The target is a hydrolase from Thermus, possibly just one domain of it.

Target sequence: MDGLRHEAYTLTTLGLLTLPLLSAQEVHLAASFLTGGTIGTLLLSPDLDVPESRASRRWGPLSILWAPYRMLHPHRGASHSYFYGPFSRLIYAGMLLLGGAVLLGHGSWFLEAMREVAREGHRELLSALGGYLFSQWAHLWQDGIRPWRKRGGKWVFNRLWR

Starting minibinder: ELSKFLLLLSRKLQTKVANKVIKKAKEKKEKSKDDKEEKKKLEKKIESVQVLLNIHTGAVKIALQ

Co-folded model of the target and the binder:
């Protein structure tokens, strides 16, 4: 499935999932969910493991910052897992943001902002994480990658971490 | 192909639902003229819905480029 189809289907389902949240009058949660999902679809995609993907191209010159991540994560390996892939990208992106903030002389501001978000915006943070994880899992689902495999009538959950 | 059509349809549907939420909030704001705090809450809600619309519209534009 090509990269445009991945993004279109994922953004479609993200948009549809905001409808129950809007109906429940949870507008901030809907916006947070969509933000996390959009970032996960367009910027922190599982396909960030190759430099020529649509997501990698959107980073422009900054895509070079992901070269160390790509060296550690060959295409369709651990980067396309249900838990390790999404969280490794999130942690790496966070380290890039912290590093950038420190280099610009705003490291303490960045850390305090993160503490405030964790303290004051935990519902929105969880919603954004949910949207992000959904975007990642939707991508994997569209790739035909399942967290399980049925072997001998038993379920084996081997794609959760690697 | 079909994926682009569904994406654009989902954007139109989200816009329609969001505009209904905005319209109802504006009507409630008119009815609560003597409650300053309720009026502020409704204004903030309208702004938040607009932000949500901008996010989805922007994401659709970026994906279709």
């Amino acid at each position: 499935m090509d990269g445009l189809r991945h993004e279109a289907y994922t953004l479609t389902t993200l948009g549809l999932l905001t409808l129950p949240l809007l109906s429940a009058q949870e507008v901030h949660l809907a916006a947070s969910f969509l933000t996390g999902g959009t970032i996960g679809t367009l910027l922190l995609s599982p396909d960030l493991d190759v430099p020529e993907s649509r997501a990698s191209r959107r980073w422009g010159p900054l895509s070079i910052l992901w070269a160390p991540y790509r060296m550690l994560h060959p295409h369709r390996g651990a980067s396309h897992s249900y838990f390790y892939g999404p969280f490794s990208r999130l942690i790496y992106a966070g380290m890039l943001l912290l590093g950038g903030a420190v280099l610009l002389g705003h490291g303490s501001w960045f850390l305090e902002a993160m503490r405030e978000v964790a303290r004051e915006g935990h519902r929105e943070l969880l919603s954004a994480l949910g949207g992000y994880l959904f975007s990642q899992w939707a991508h994997l689902w569209q790739d035909g990658i399942r967290p399980w495999r049925k072997r001998g009538g038993k379920w084996v959950f081997n794609r959760l971490w690697r | 192909e079909l994926s682009k059509f569904l994406l654009l349809l989902s954007r139109k549907l989200q816009t329609k639902v969001a505009n209904k939420v905005i319209k109802k909030a504006k009507e409630k704001k008119e009815k609560s003229k003597d409650d300053k705090e309720e009026k502020k809450k409704l204004e903030k809600k309208i702004e938040s819905v607009q932000v949500l619309l901008n996010i989805h519209t922007g994401a659709v534009k970026i994906a279709l480029q």

All structures and binding outcomes described here were predicted by computation, and none was measured in an assay.

## Mutant 1: L6Q and A63Y

In the binder's first helix, L6 grazed target Y9 and T12; in its second, A63 made a backbone hydrogen bond to target R54. Together, L6Q and A63Y were predicted to diminish binding. Y63 kept that bond, hydrogen-bonded to the target's L4 backbone and packed on L4, E7, A8 and L11, while Q6 only brushed T12. Binder L7, A59 and I62 all lost contacts, so the ring may have crowded its neighbors.

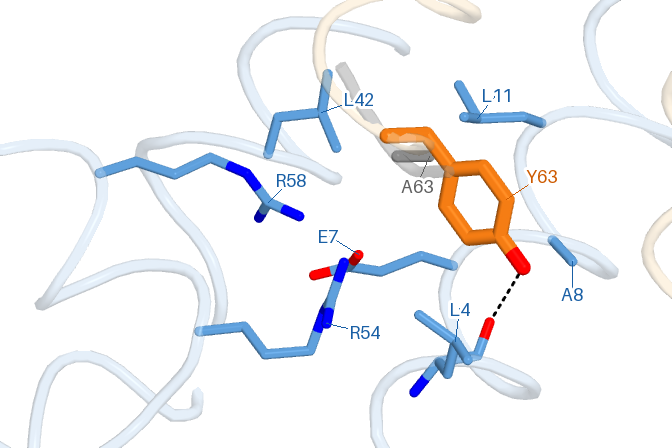
A63Y near target L4, E7, A8, L11 and R54, with the old side chain gray, the new one orange and target residues blue. These views use one predicted model apiece and draw its polar contacts as dashes; some don't hold up in repeat predictions, and the text doesn't count them.

## Mutant 2: L7Q

Binder L7 packed against target A8 and L11 and made a backbone hydrogen bond to T12. L7Q ranked far lower, and the complex could not be modelled reliably. A polar amide was probably a poor match for this nonpolar patch.

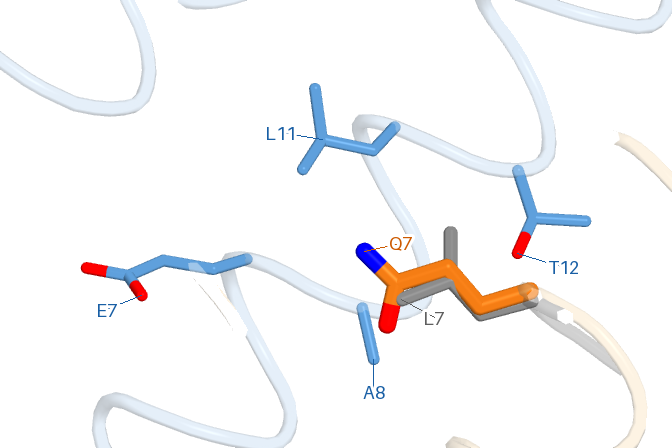
L7Q beside target A8, L11 and T12.

## Mutant 3: K4Y

K4, early in the first helix, rested on target L4. K4Y left the prediction essentially level and was not adopted. The tyrosine found no stable partner, suggesting that the lysine's contact mattered little.

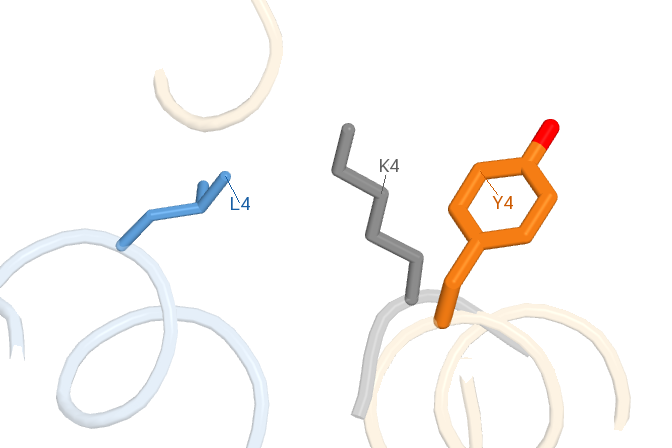
K4Y and target L4.

## Mutant 4: S10L

The binder's small S10 lay against target T12 and L16. With S10L, the design came out far behind in the prediction. No dependable pose emerged, perhaps because the helices passed too closely here to admit a leucine.

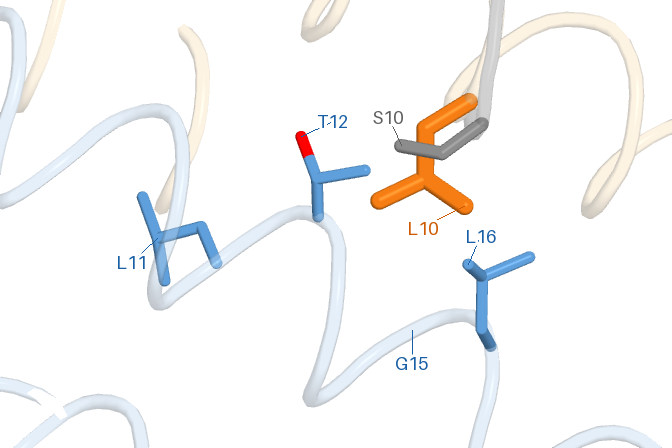
S10L facing target T12, G15 and L16.

## Mutant 5: V49W

In the second helix, V49 packed on target V27. V49W was expected to hurt severely. The binder's placement became uncertain, and the large indole ring may not have fitted where valine did.

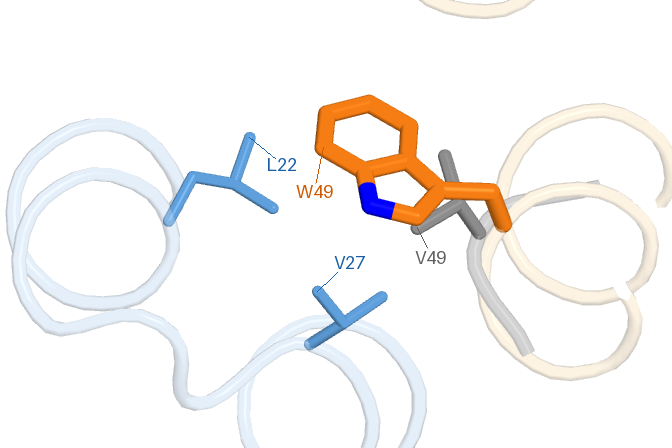
V49W near target L22 and V27.

## Mutant 6: K45V

Binder K45 hydrogen-bonded to target Q25 and lay along V27. The K45V mutant was inferior by the score. Valine made only a glancing contact with V27, presumably lacking the reach and polar tip that lysine had used.

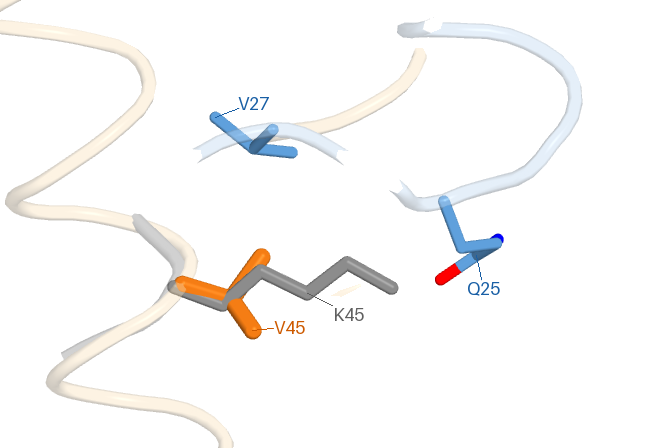
K45V with target Q25 and V27.

## Mutant 7: L52F

L52, on the second helix, sat among target L22, A30 and A31. L52F ranked lower. The ring kept those partners and added T18 and L34, while binder Q14 gained contact with target G15 and binder S10 lost L16. These contacts did not explain the decline.

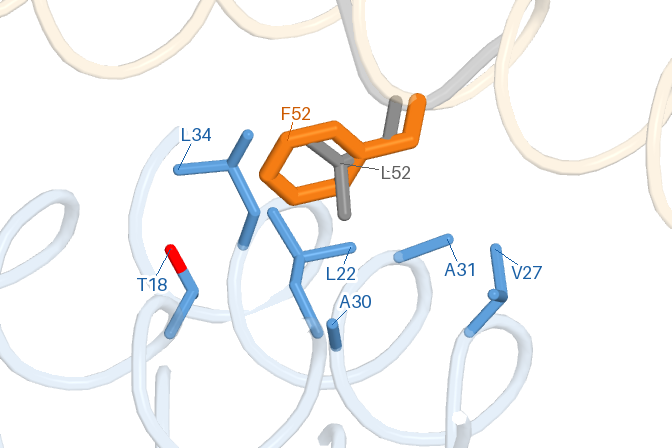
L52F among target T18, L22, A30, A31 and L34.

## Mutant 8: L7I and K45V

L7I replaced the leucine on target A8 and L11, and K45V the lysine that reached Q25 and V27. The pair was predicted to diminish binding sharply, and no trustworthy complex was obtained. The drop exceeded that of K45V alone, suggesting that isoleucine added a penalty despite being as nonpolar as leucine.

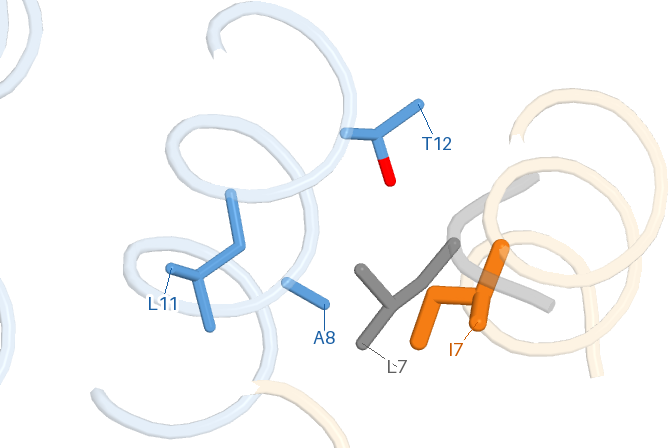
L7I against target A8, L11 and T12.

## Mutant 9: E1Y and S3L

At the binder's N-terminus, E1 skimmed target R5, and S3 packed on R5 and Y9. Combining E1Y with S3L put the design far behind in the prediction. Its position on the target was unresolved. Lost negative charge near the arginine or added bulk could have been responsible.

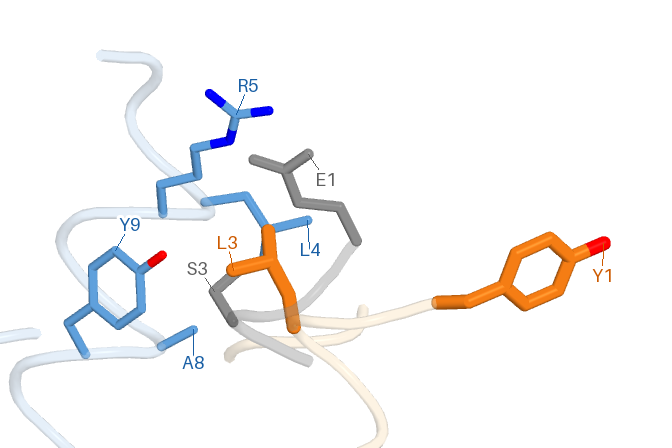
S3L and E1Y near target L4, R5, A8 and Y9.

## Mutant 10: A59I and Q65R

Binder A59 nestled against target L11 and T38, and the terminal Q65 lightly touched R54. A59I with Q65R was far inferior by the score and gave no credible pose. Isoleucine may have overfilled the alanine's space, or the new arginine may have repelled R54.

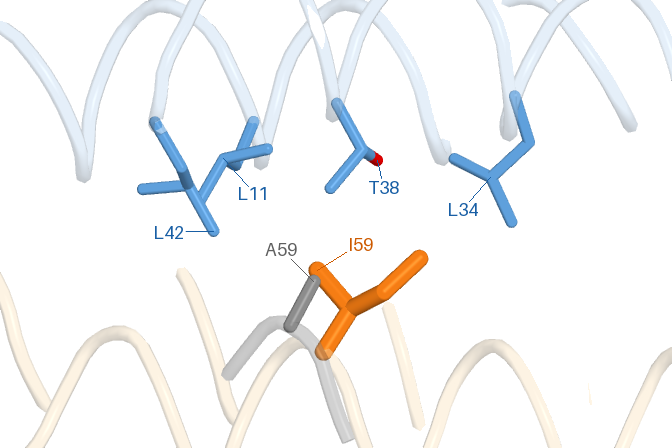
A59I amid target L11, L34, T38 and L42.

## Mutant 11: L7I and L64T

L7I again altered the residue on target A8 and L11, this time with L64T, where the leucine had grazed target L4. The mutant ranked much lower. I7 retained A8 but lost L11 and the backbone bond to T12, and T64 had no lasting contact. Branching next to the backbone may have kept isoleucine from reaching L11, although its effect was not isolated.

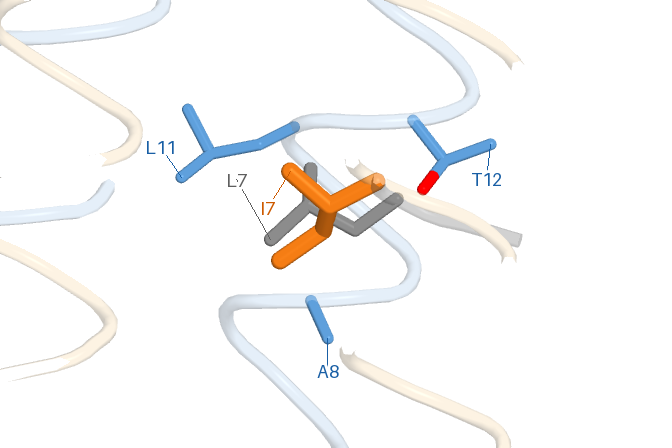
L7I with target A8, L11 and T12.

## Mutant 12: E1F

Binder E1 had only a marginal contact with target R5. On its own, E1F was expected to hurt badly. The model could not settle on an arrangement. So faint a contact hardly explained this, though glutamate may have supplied a longer-range attraction that neither aromatic replacement offered.

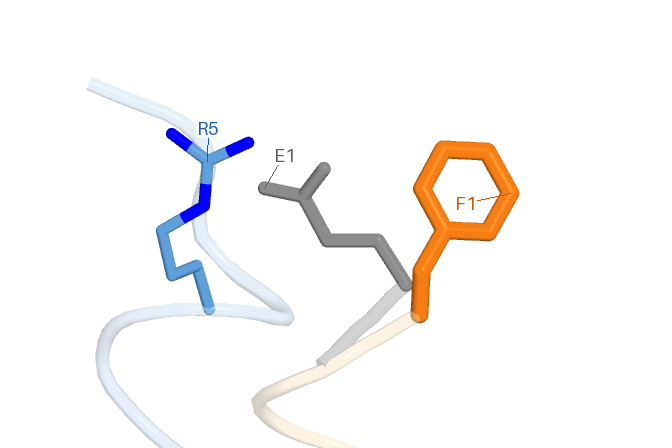
E1F next to target R5.

## Mutant 13: I55Y

I55, in the second helix, packed on target L34. I55Y was predicted to diminish binding greatly. Without a reliable pose the cause remained uncertain, but a long, rigid ring may have been hard to accommodate against the target's helix.

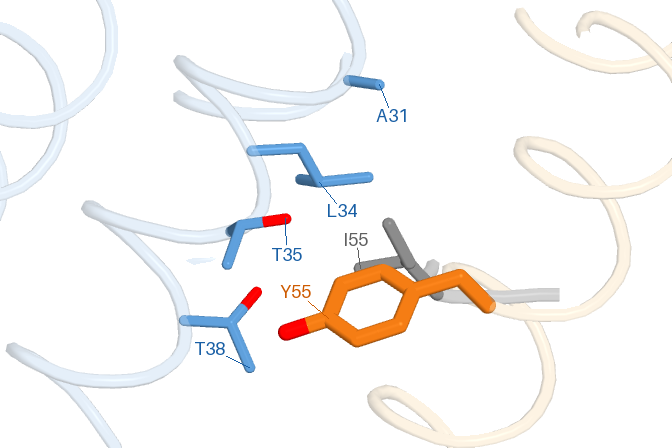
I55Y opposite target A31, L34, T35 and T38.

## Mutant 14: S3P

Near the start of the first helix, S3 leaned on target R5 and Y9. S3P was predicted to boost binding, and this mutant became the working design. Proline touched the same residues, so new partners did not account for the gain. It is well tolerated in a helix's first turn and may have stiffened the backbone there.

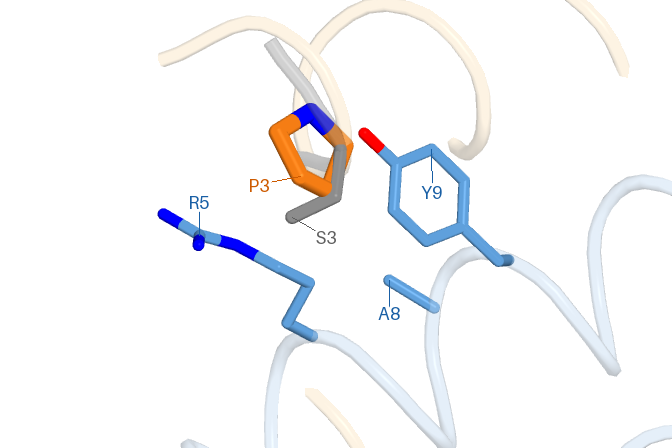
S3P beside target R5, A8 and Y9.

## Mutant 15: P3T

The newly installed P3 packed on target R5 and Y9. P3T ranked far below the working design. Threonine kept R5 but traded Y9 for A8, and binder Q14 lost touch with target L19. Removing proline's constraint, and adding a branched side chain, may have shifted the helix.

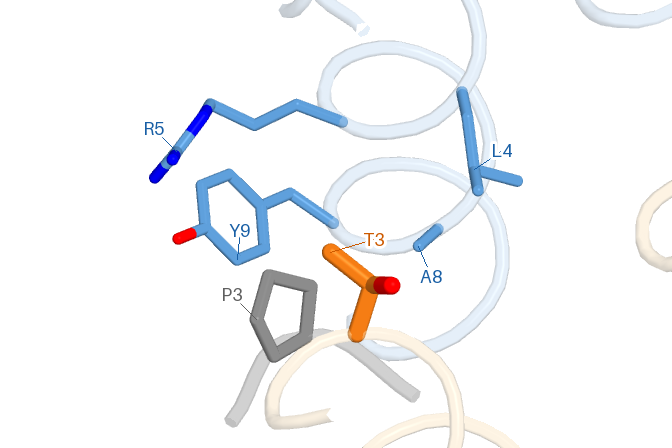
P3T near target R5, A8 and Y9.

## Mutant 16: L52Y

In the working design, L52 contacted target L22, A30, A31 and L34. L52Y came out about even in the prediction, so leucine stayed. Tyrosine preserved those contacts and hydrogen-bonded to target T18, while binder Q14 lost its own bond to T18. The hydroxyl may have offset a cost of the ring, which would explain why tyrosine fared better than phenylalanine had.

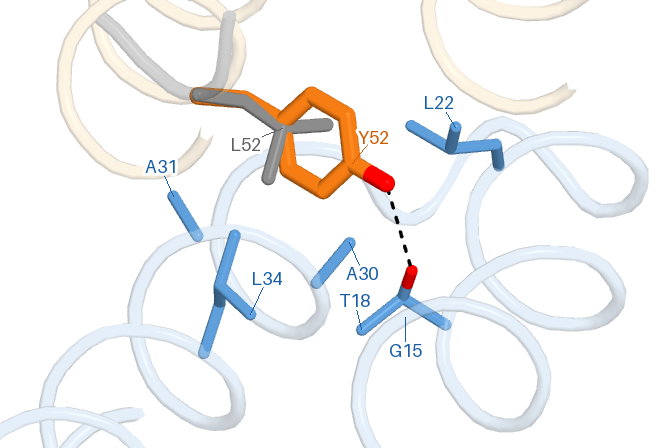
L52Y among target T18, L22, A30, A31 and L34.

## Mutant 17: L7Y and S48T

Binder L7 lay on target A8 and L11, while S48 packed on V27 and hydrogen-bonded to H28. The combination of L7Y and S48T was inferior by the score. T48 kept serine's interactions and added packing on H28, but Y7 lost A8 and L11 and merely brushed T12. That loss seemed the likelier cause, though neither substitution was tried alone.

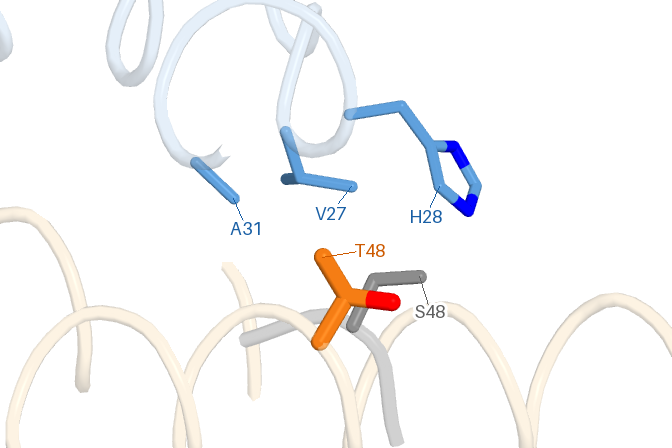
S48T by target V27, H28 and A31.

## Mutant 18: L52T and A59L

L52T shortened the residue lying among target L22, A30, A31 and L34, and A59L enlarged the one against L11 and T38. Together they were expected to hurt greatly. No convincing complex formed in the model. Threonine may have left a gap, leucine may have clashed, or both.

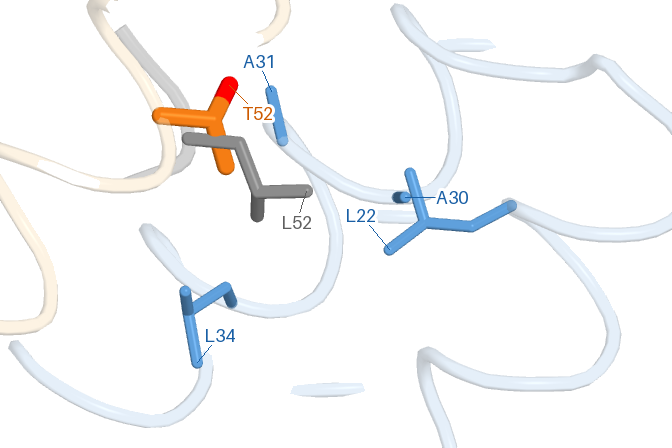
L52T facing target L22, A30, A31 and L34.

## Mutant 19: Q14M and I62T

Binder Q14 hydrogen-bonded to target T18 and packed on L19, and I62 rested on L42 and R58. Q14M with I62T came out ahead in the prediction and became the working design. M14 gave up the hydrogen bond but packed on G15 and L19, while T62 kept isoleucine's partners. Elsewhere, binder V21 reached target L22 and binder K45 bonded to the S23 backbone. Methionine may have suited the nonpolar surface exposed by glycine, and threonine the partly polar site by R58, but their contributions could not be separated.

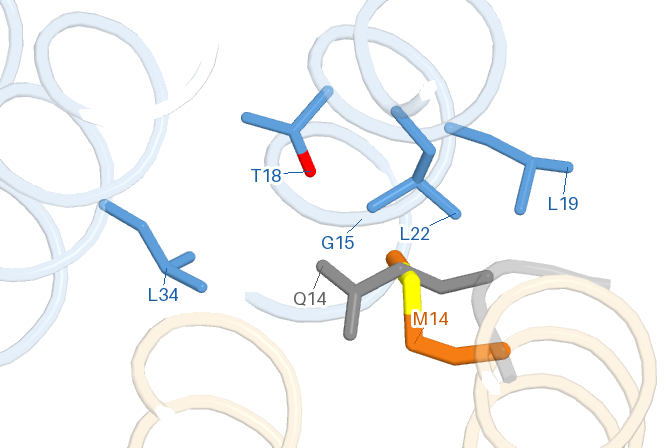
Q14M with target G15, T18, L19 and L22.

## What the predictions favor

The best design carried S3P, Q14M and I62T. It ranked far higher than the starting binder, and its interface was predicted with confidence.

Final sequence: ELPKFLLLLSRKLMTKVANKVIKKAKEKKEKSKDDKEEKKKLEKKIESVQVLLNIHTGAVKTALQ

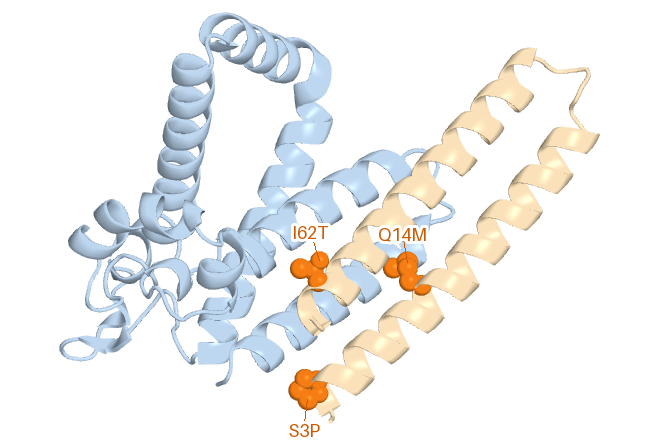
The whole final complex, with the target pale blue, the binder pale orange and side chains that differ from the start as orange spheres.

The predictions favored two helices presenting mostly nonpolar, closely sized side chains. On the binder's first helix, that meant proline at position 3 by target L4 and R5, leucine at 7 on A8 and L11, a small serine at 10 against T12, and methionine at 14 over G15 and L19. Binder L13, V17 and V21, never varied, continued this surface across target L19 and L22.

On the second helix, they favored a long, polar K45 near target S23, a compact V49 on V27, and aliphatic L52 and I55 along the surface formed by L22, A30, A31, L34 and T35. Tyrosine was tolerated at 52. Binder A59 fitted against target L11 and T38, T62 met L42 and R58, and A63 made a backbone bond to R54. The evidence for positions 14, 59, 62 and 63 came only from paired substitutions.

The changes to avoid, on these predictions, were added bulk at binder positions 10, 49, 55 and probably 59, replacement of L7 or P3, valine at 45, and an aromatic residue in place of E1. Aromatic rings never improved the ranking, even when they reached more of the target, so fit appeared to matter more than extra contact.